Client: The target is protoporphyrinogen oxidase, with this sequence: MLKKGAAYMINFKQENLNQLLKVMLISANKSYDAIKDYECTGEAVIFRVDFEYIDVSLMIVDMLGRSAARFNILPFAKPDTNEIDYIQFQVYSINEGNFKEVMDTM

The starting design is a 76-residue minibinder: MSRHQRILRANIEKYLRRVSDGDSAEARRARALWRRLNRLSDEELRNLGVPDDADSSETVDDVKLILIVLYMRQKQ

This is the structural model for those sequences.
Amino acid sequence: MLKKGAAYMINFKQENLNQLLKVMLISANKSYDAIKDYECTGEAVIFRVDFEYIDVSLMIVDMLGRSAARFNILPFAKPDTNEIDYIQFQVYSINEGNFKEVMDTM
Amino acid sequence: MSRHQRILRANIEKYLRRVSDGDSAEARRARALWRRLNRLSDEELRNLGVPDDADSSETVDDVKLILIVLYMRQKQ
């Protein structure tokens, strides 16, 4: 279940992005429950994928790219180590037309 | 080595062969990125943010390569 903490900061563009991403991530996360700490801000949708599930992260990047999304990724280390714990995704936009095509081929 | 790691390694090798063989601007960018990533320390790689605009499929390929390099270096 995704966190709902930024709902009243969402403008119309971000609410559409939020809805599309939730659909995409449900599809990507089906077998693993790998996606965590989902948050909508006024500027981006942010979530984390545990690094051990790199195949999930690669799938999400592919789906975002096929959806003509604007996004960044950031690796974060475990406390007091150099070991990467998770990849944080920051998604700023998705092309709705391309997204529908991606989801139709799934 | 786990089955998961073997699959990832094979995917990296396949990607690198595609990059070494390509003539496109995107292939040249990917080769330059690969060379740059190999010069970075593990700390520099972990601190590398991935910019920015993914309007092209080849920017997505760069992001995939960065993730693969990070994973493979950590699993050594």

How does it sit on the target?

Consultant: All structures and binding outcomes here are computed predictions, not measurements. Helix 4 of the binder supplies most of the interface. Its Val60, Val63, Leu67, Ile68, Leu70 and Tyr71 cover a largely nonpolar surface that includes target Phe51, Ile54, Leu58, Val61, Ile73 and Ile84. On the same helix, Lys64 forms a salt bridge with target Asp62, and Gln74 hydrogen-bonds to the backbone of target Ile84. The binder adds contacts through His4 and Leu8 in helix 1, Arg46 in helix 3, and Val50 and Ala54 in a loop.

Client: The first round changes binder Val69 to Glu. The valine is in helix 4 and has no stable contact with the target. What happens?

Consultant: The variant is expected to be a weaker binder, and it has no reliable placement on the target. Lost contacts at this position cannot explain that, though the charge may disturb the binder's own packing. The starting design remains the parent sequence, the one on which edits are made.

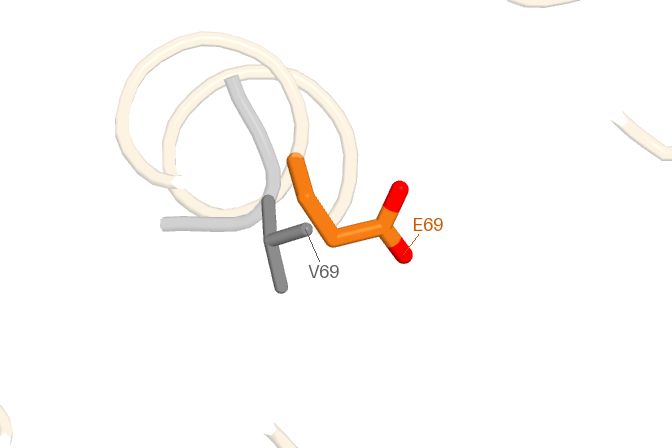
Binder Val69 to Glu, with the old side chain gray and the new one orange; target residues, blue in close-ups, are too distant to appear here. The close-ups each come from a single predicted structure, whose polar contacts are dashed; the discussion ignores those that don't recur across predictions.

Client: What about binder Tyr71 to Val? This helix 4 tyrosine rests against target Phe51 and Ile54.

Consultant: A weaker binder is expected. Its position on the target is uncertain, but a short, branched valine probably covers less of that nonpolar patch than an aromatic ring does.

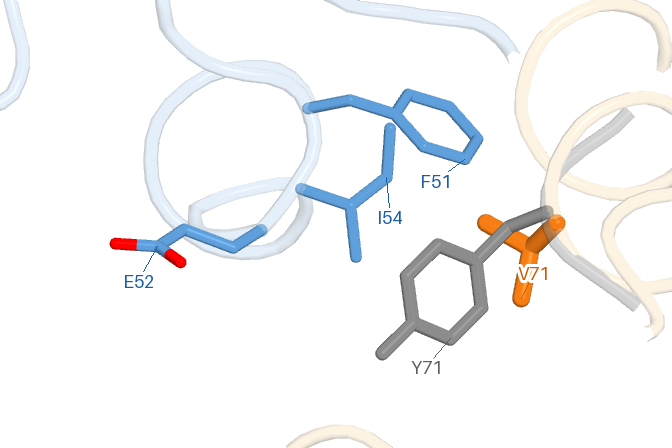
Binder Tyr71 to Val, beside target Phe51, Glu52 and Ile54.

Client: Binder Leu67, in the middle of helix 4, sits among target Ile54, Leu58, Ile73 and Ile87. How does Leu67 to Gln fare?

Consultant: It is expected to be a weaker binder, and no dependable arrangement emerges. Burying a polar amide among these hydrocarbon side chains would likely strip away its water without offering replacement hydrogen bonds.

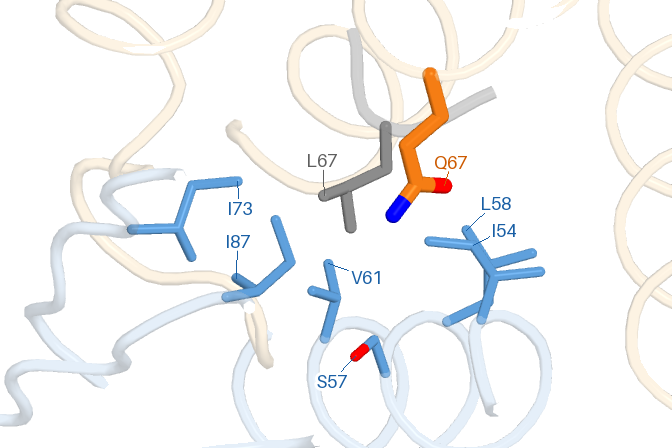
Binder Leu67 to Gln, overlaid on the parent's pose among target Ile54, Leu58, Ile73 and Ile87.

Client: And binder Lys64 to Phe? Besides pairing with target Asp62, the lysine lies against target Leu58 and Val61.

Consultant: This design is expected to be a weaker binder. Its contacts cannot be assigned with confidence. Phenylalanine cannot form the salt bridge and offers nothing polar in exchange, which may be the cost.

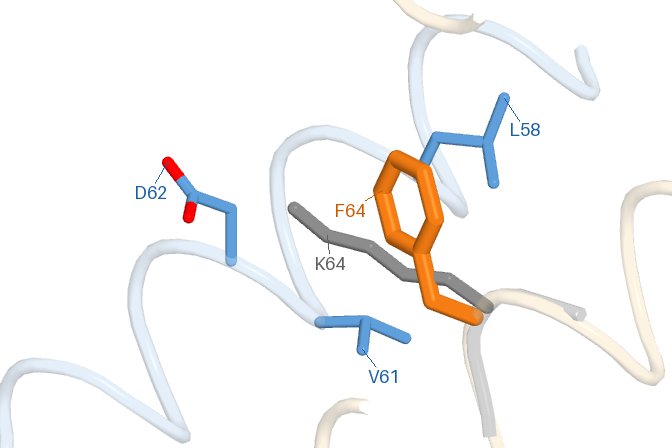
Binder Lys64 to Phe, near target Leu58, Val61 and Asp62.

Client: Next is binder Leu70 to Tyr, where the helix 4 leucine touches target Pro75 and Ile84.

Consultant: The expectation is a weaker binder, with no well-defined fit. The longer, rigid ring and its hydroxyl may be hard to accommodate in a space that suits leucine.

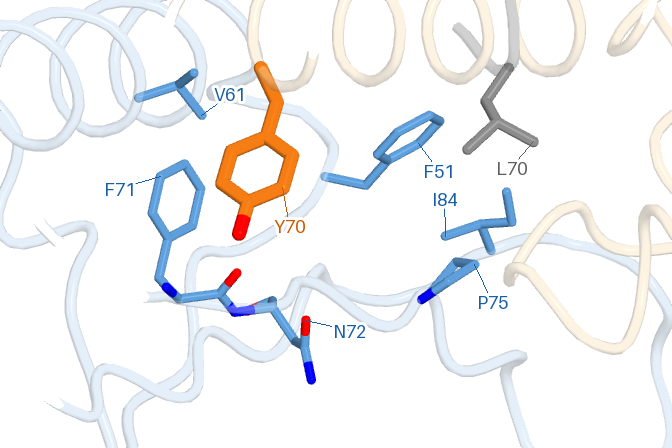
Binder Leu70 to Tyr, overlaid on the parent's pose near target Phe51, Pro75 and Ile84.

Client: Binder Arg9 in helix 1 makes no lasting target contact. What does Arg9 to Val do?

Consultant: The result is expected to be a stronger binder, so Val9 enters the parent sequence. Valine has no consistent contact either, and the interface does not explain the gain. An indirect effect on how helix 1 sits is possible.

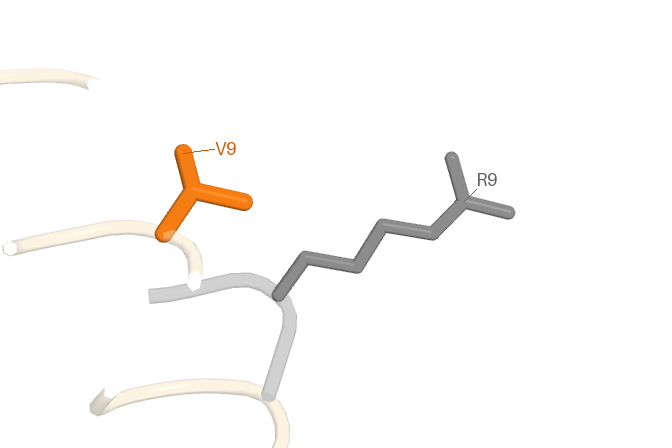
Binder Arg9 to Val, with no target residue near enough to show.

Client: In that new parent, binder Val60 in helix 4 touches target Gly65. What about Val60 to Asn?

Consultant: It is expected to be a comparable binder, and Val60 stays. Asparagine meets target Val61 and Gly65, while binder Arg46 loses its hydrogen bond to target Asn82. This end of the helix seems to tolerate a small polar residue.

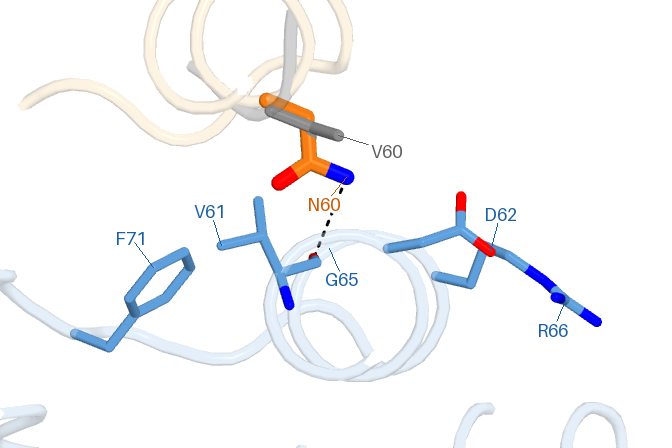
Binder Val60 to Asn, with target Val61, Asp62 and Gly65 among its neighbors.

Client: How does binder Lys64 to Phe fare with Val9 present? Here the lysine contacts target Leu58 and bridges to target Asp62.

Consultant: Again it is expected to be a weaker binder, without a trustworthy pose. Val9 apparently does not make up for replacing the lysine with a wholly nonpolar ring.

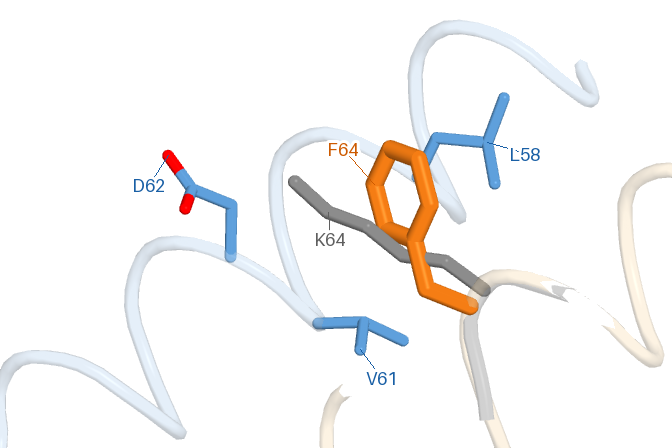
Binder Lys64 to Phe in the Val9 background, near target Leu58, Val61 and Asp62.

Client: And binder Lys64 to Tyr, starting from those same contacts?

Consultant: This variant is expected to be about as strong a binder as the parent sequence, which keeps Lys64. Tyrosine lies against target Leu58 and Val61, and binder Leu67 gains a contact with target Ser57. The salt bridge therefore looks replaceable. Ring packing may compensate, with the hydroxyl suiting this partly polar spot better than phenylalanine's bare ring.

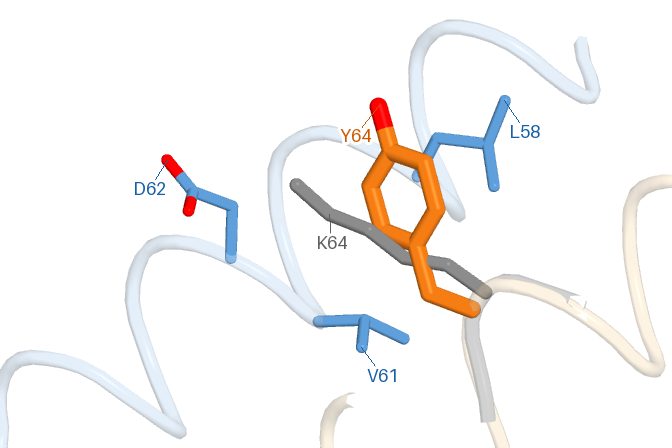
Binder Lys64 to Tyr, near target Leu58, Val61 and Asp62.

Client: Binder Ser56, in the loop before helix 4, only grazes target Gly65. What comes of Ser56 to Gln?

Consultant: A similar binder is expected, so the edit is not carried forward. Glutamine brushes target Gly65 and Ala69, probably too lightly to matter.

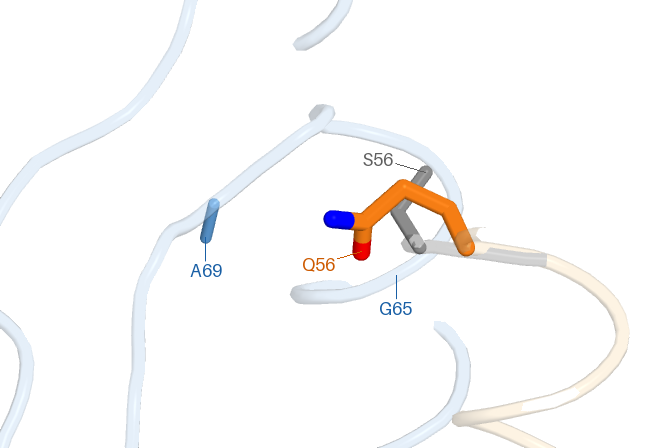
Binder Ser56 to Gln, beside target Gly65 and Ala69.

Client: What about binder Tyr71 to Val on the Val9 parent? The ring still contacts target Phe51 and Ile54.

Consultant: That is expected to be a weaker binder. Valine reaches both target residues, but binder Ile68 loses touch with target Leu58. Having the same neighbors need not mean packing as well: valine offers less surface and is also less favorable in a helix, and either could contribute.

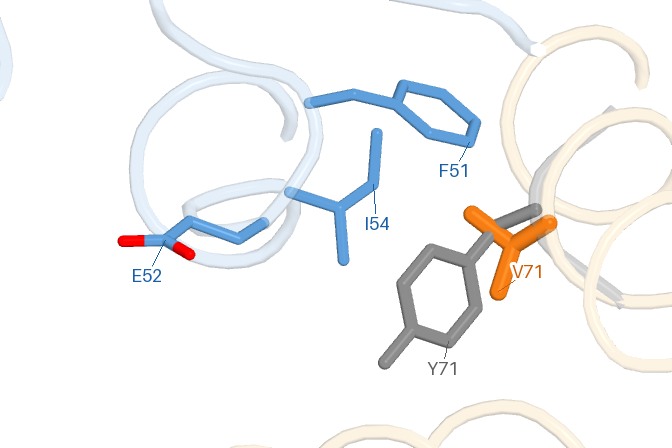
Binder Tyr71 to Val in the Val9 background, beside target Phe51, Glu52 and Ile54.

Client: The next round takes binder Lys64 to Asp, at the position touching target Leu58 and Asp62.

Consultant: It is expected to be a much weaker binder, and its placement is unresolved. The likely reason is that a negative charge near target Asp62 turns attraction into repulsion, while the short side chain offers little packing.

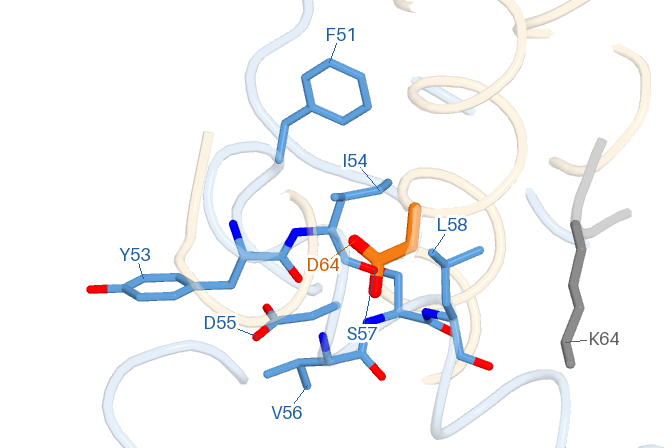
Binder Lys64 to Asp, overlaid on the parent's pose, with target Ile54, Asp55 and Leu58 among the residues shown.

Client: And binder Lys64 to Asn, from the same packing and salt bridge?

Consultant: A weaker binder is expected. Asparagine touches target Leu58 and Val61 without a salt bridge, although binder Arg46 gains a hydrogen bond to the backbone of target Asn82. It avoids aspartate's repulsion but presumably lacks the surface that lets tyrosine compensate.

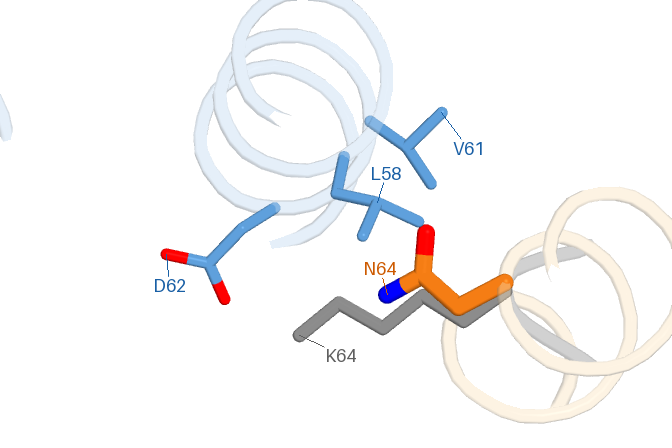
Binder Lys64 to Asn, near target Leu58, Val61 and Asp62.

Client: Binder Val50 sits in the loop, against target Ile73. What does Val50 to Phe do?

Consultant: This design is expected to be a stronger binder, and Phe50 joins Val9 in the parent sequence. The ring spans target Ile73 and Pro75, probably burying more of that nonpolar strand surface. The gain comes even though binder Arg46 loses its hydrogen bond to target Asn82.

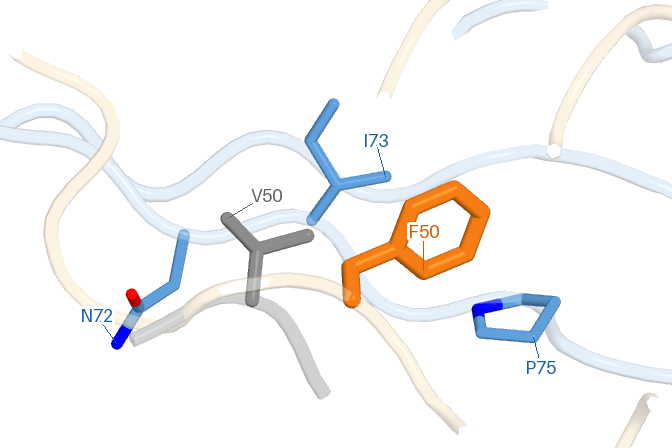
Binder Val50 to Phe, beside target Asn72, Ile73 and Pro75.

Client: Binder His4, in helix 1, now rests on target Tyr53. How about His4 to Arg?

Consultant: It is expected to be a stronger binder, so Arg4 is carried forward too. Arginine lies against target Tyr32 and Tyr53 and forms a salt bridge with target Asp55, while binder Tyr71 gives up a contact with target Glu52. A long, positively charged side chain plausibly suits this mixture of aromatic rings and an acid.

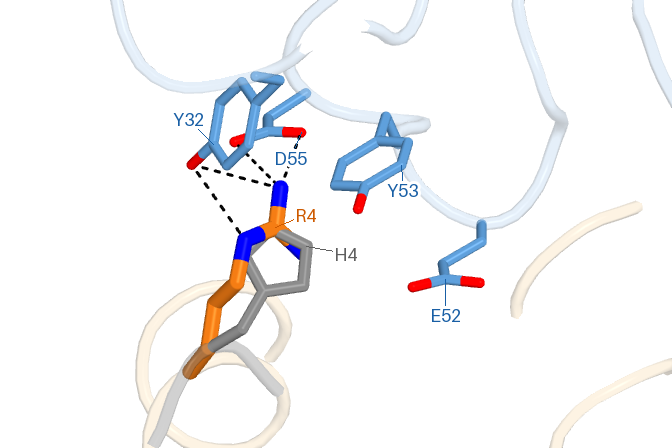
Binder His4 to Arg, among target Tyr32, Glu52, Tyr53 and Asp55.

Client: Binder Arg46 in helix 3 still leans on target Asn82. What follows from Arg46 to Ala?

Consultant: The variant is expected to be a weaker binder. Alanine only skims target Pro75 and Asn82, which suggests that arginine's reach provides useful packing even without its earlier hydrogen bond.

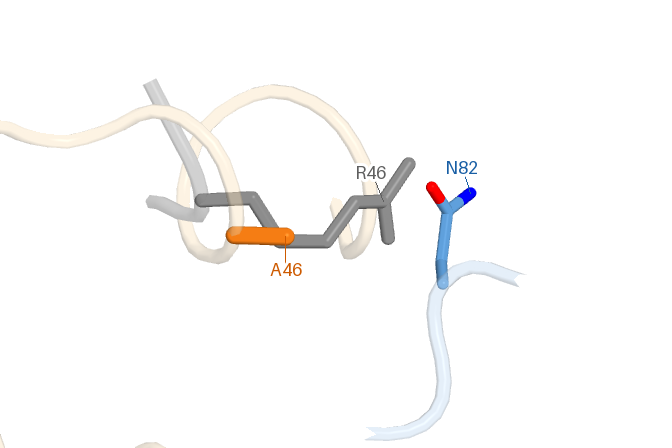
Binder Arg46 to Ala, beside target Asn82.

Client: In the loop, binder Asp53 has a salt bridge with target Arg70 and a hydrogen bond from its backbone to target Asn72. What about Asp53 to Gly?

Consultant: A weaker binder is expected. Both interactions give way to a backbone-to-backbone hydrogen bond with target Phe71, and binder Ala54 loses its own backbone bond and packing with that residue. Removing the charge and adding flexibility probably shifts the loop along the target's strand.

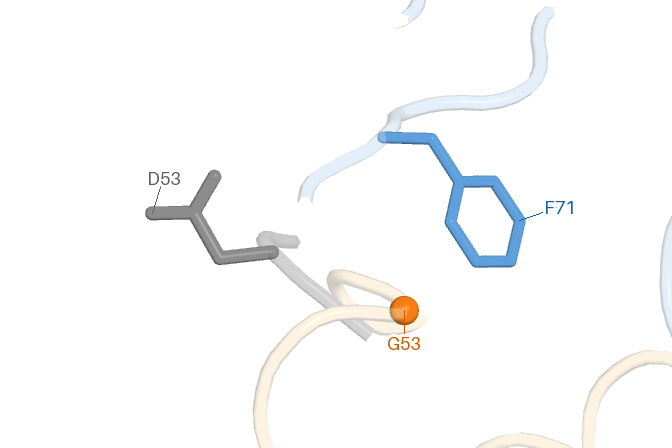
Binder Asp53 to Gly near target Phe71, with the parent overlaid on the new pose.

Client: And binder Phe50 to Asp, where the ring covers target Ile73 and Pro75?

Consultant: That is expected to be a much weaker binder. Aspartate instead touches target Asn72 and bonds to it through the backbone. Binder Asp53 loses its links to target Arg70 and Asn72, and binder Ala54 loses its backbone bond to target Phe71. New contacts from binder Arg46 and Leu70 to target Pro75, and from binder Leu67 to target Ser57, do not compensate. A nonpolar residue here seems to anchor the loop.

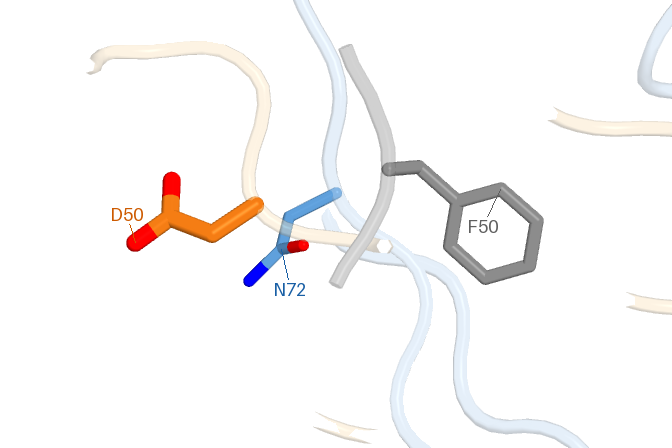
Binder Phe50 to Asp near target Asn72, with the parent overlaid on the new pose.

Client: Binder Gln74, near the end of helix 4, contacts target Phe51, Glu83 and Ile84 and hydrogen-bonds to the Ile84 backbone. How does Gln74 to Met fare?

Consultant: It is expected to be a much weaker binder, so Gln74 stays. Methionine contacts only target Ile84, with a hydrogen bond between the two backbones. Although similar in length, it lacks the amide that probably holds glutamine in place against all three neighbors.

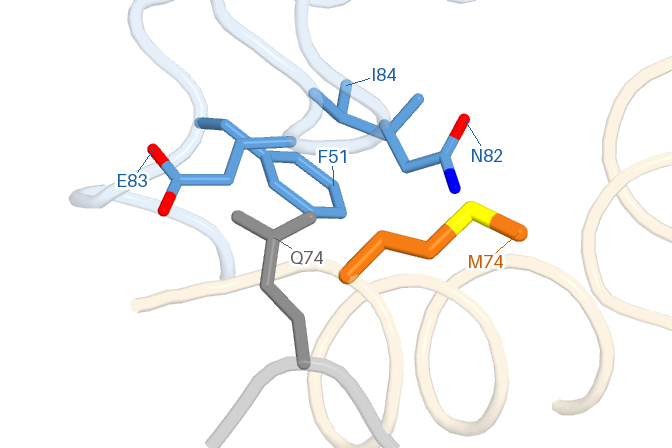
Binder Gln74 to Met, among target Phe51, Asn82, Glu83 and Ile84.

Client: Which design comes out best overall?

Consultant: The one combining Arg9 to Val, Val50 to Phe and His4 to Arg, which is expected to be a much stronger binder than the start and has a confidently predicted interface. Its sequence is: MSRRQRILVANIEKYLRRVSDGDSAEARRARALWRRLNRLSDEELRNLGFPDDADSSETVDDVKLILIVLYMRQKQ

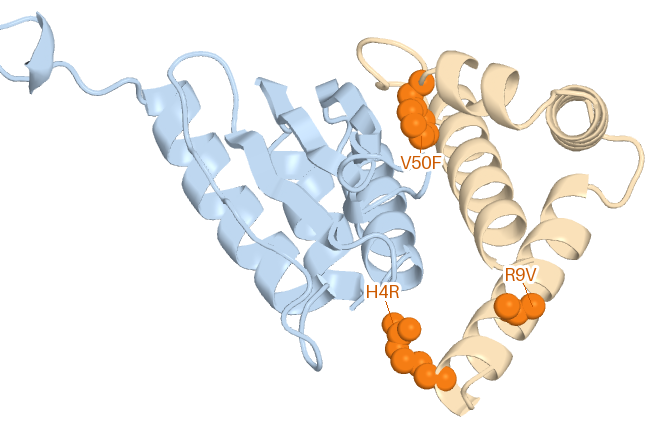
The whole final complex, with the target pale blue, the binder pale orange and the side chains that differ from the start as orange spheres.

Client: So what does this target want from a binder?

Consultant: The predictions favor a nonpolar face on binder helix 4, with Leu67 in the target's aliphatic cluster, Leu70 against target Ile84 and the Tyr71 ring over target Phe51 and Ile54. Beside that face, they favor the amide of binder Gln74 for bonding to the target backbone, and Lys64 opposite target Asp62, although tyrosine does about as well there.

Beyond that helix, they favor an aromatic residue at binder position 50, an acid at 53 facing target Arg70, arginine at 4 for target Tyr32, Tyr53 and Asp55, and arginine's reach at 46. Binder Val9 is preferred for reasons the contacts do not show, while positions 56 and 60 tolerate the polar edits tried.

The predictions argue most strongly against aspartate at binder positions 50 or 64 and methionine at 74. They also disfavor glutamine at 67, glutamate at 69, tyrosine at 70, phenylalanine or asparagine at 64, and trimming the side chains at 46, 53 or 71.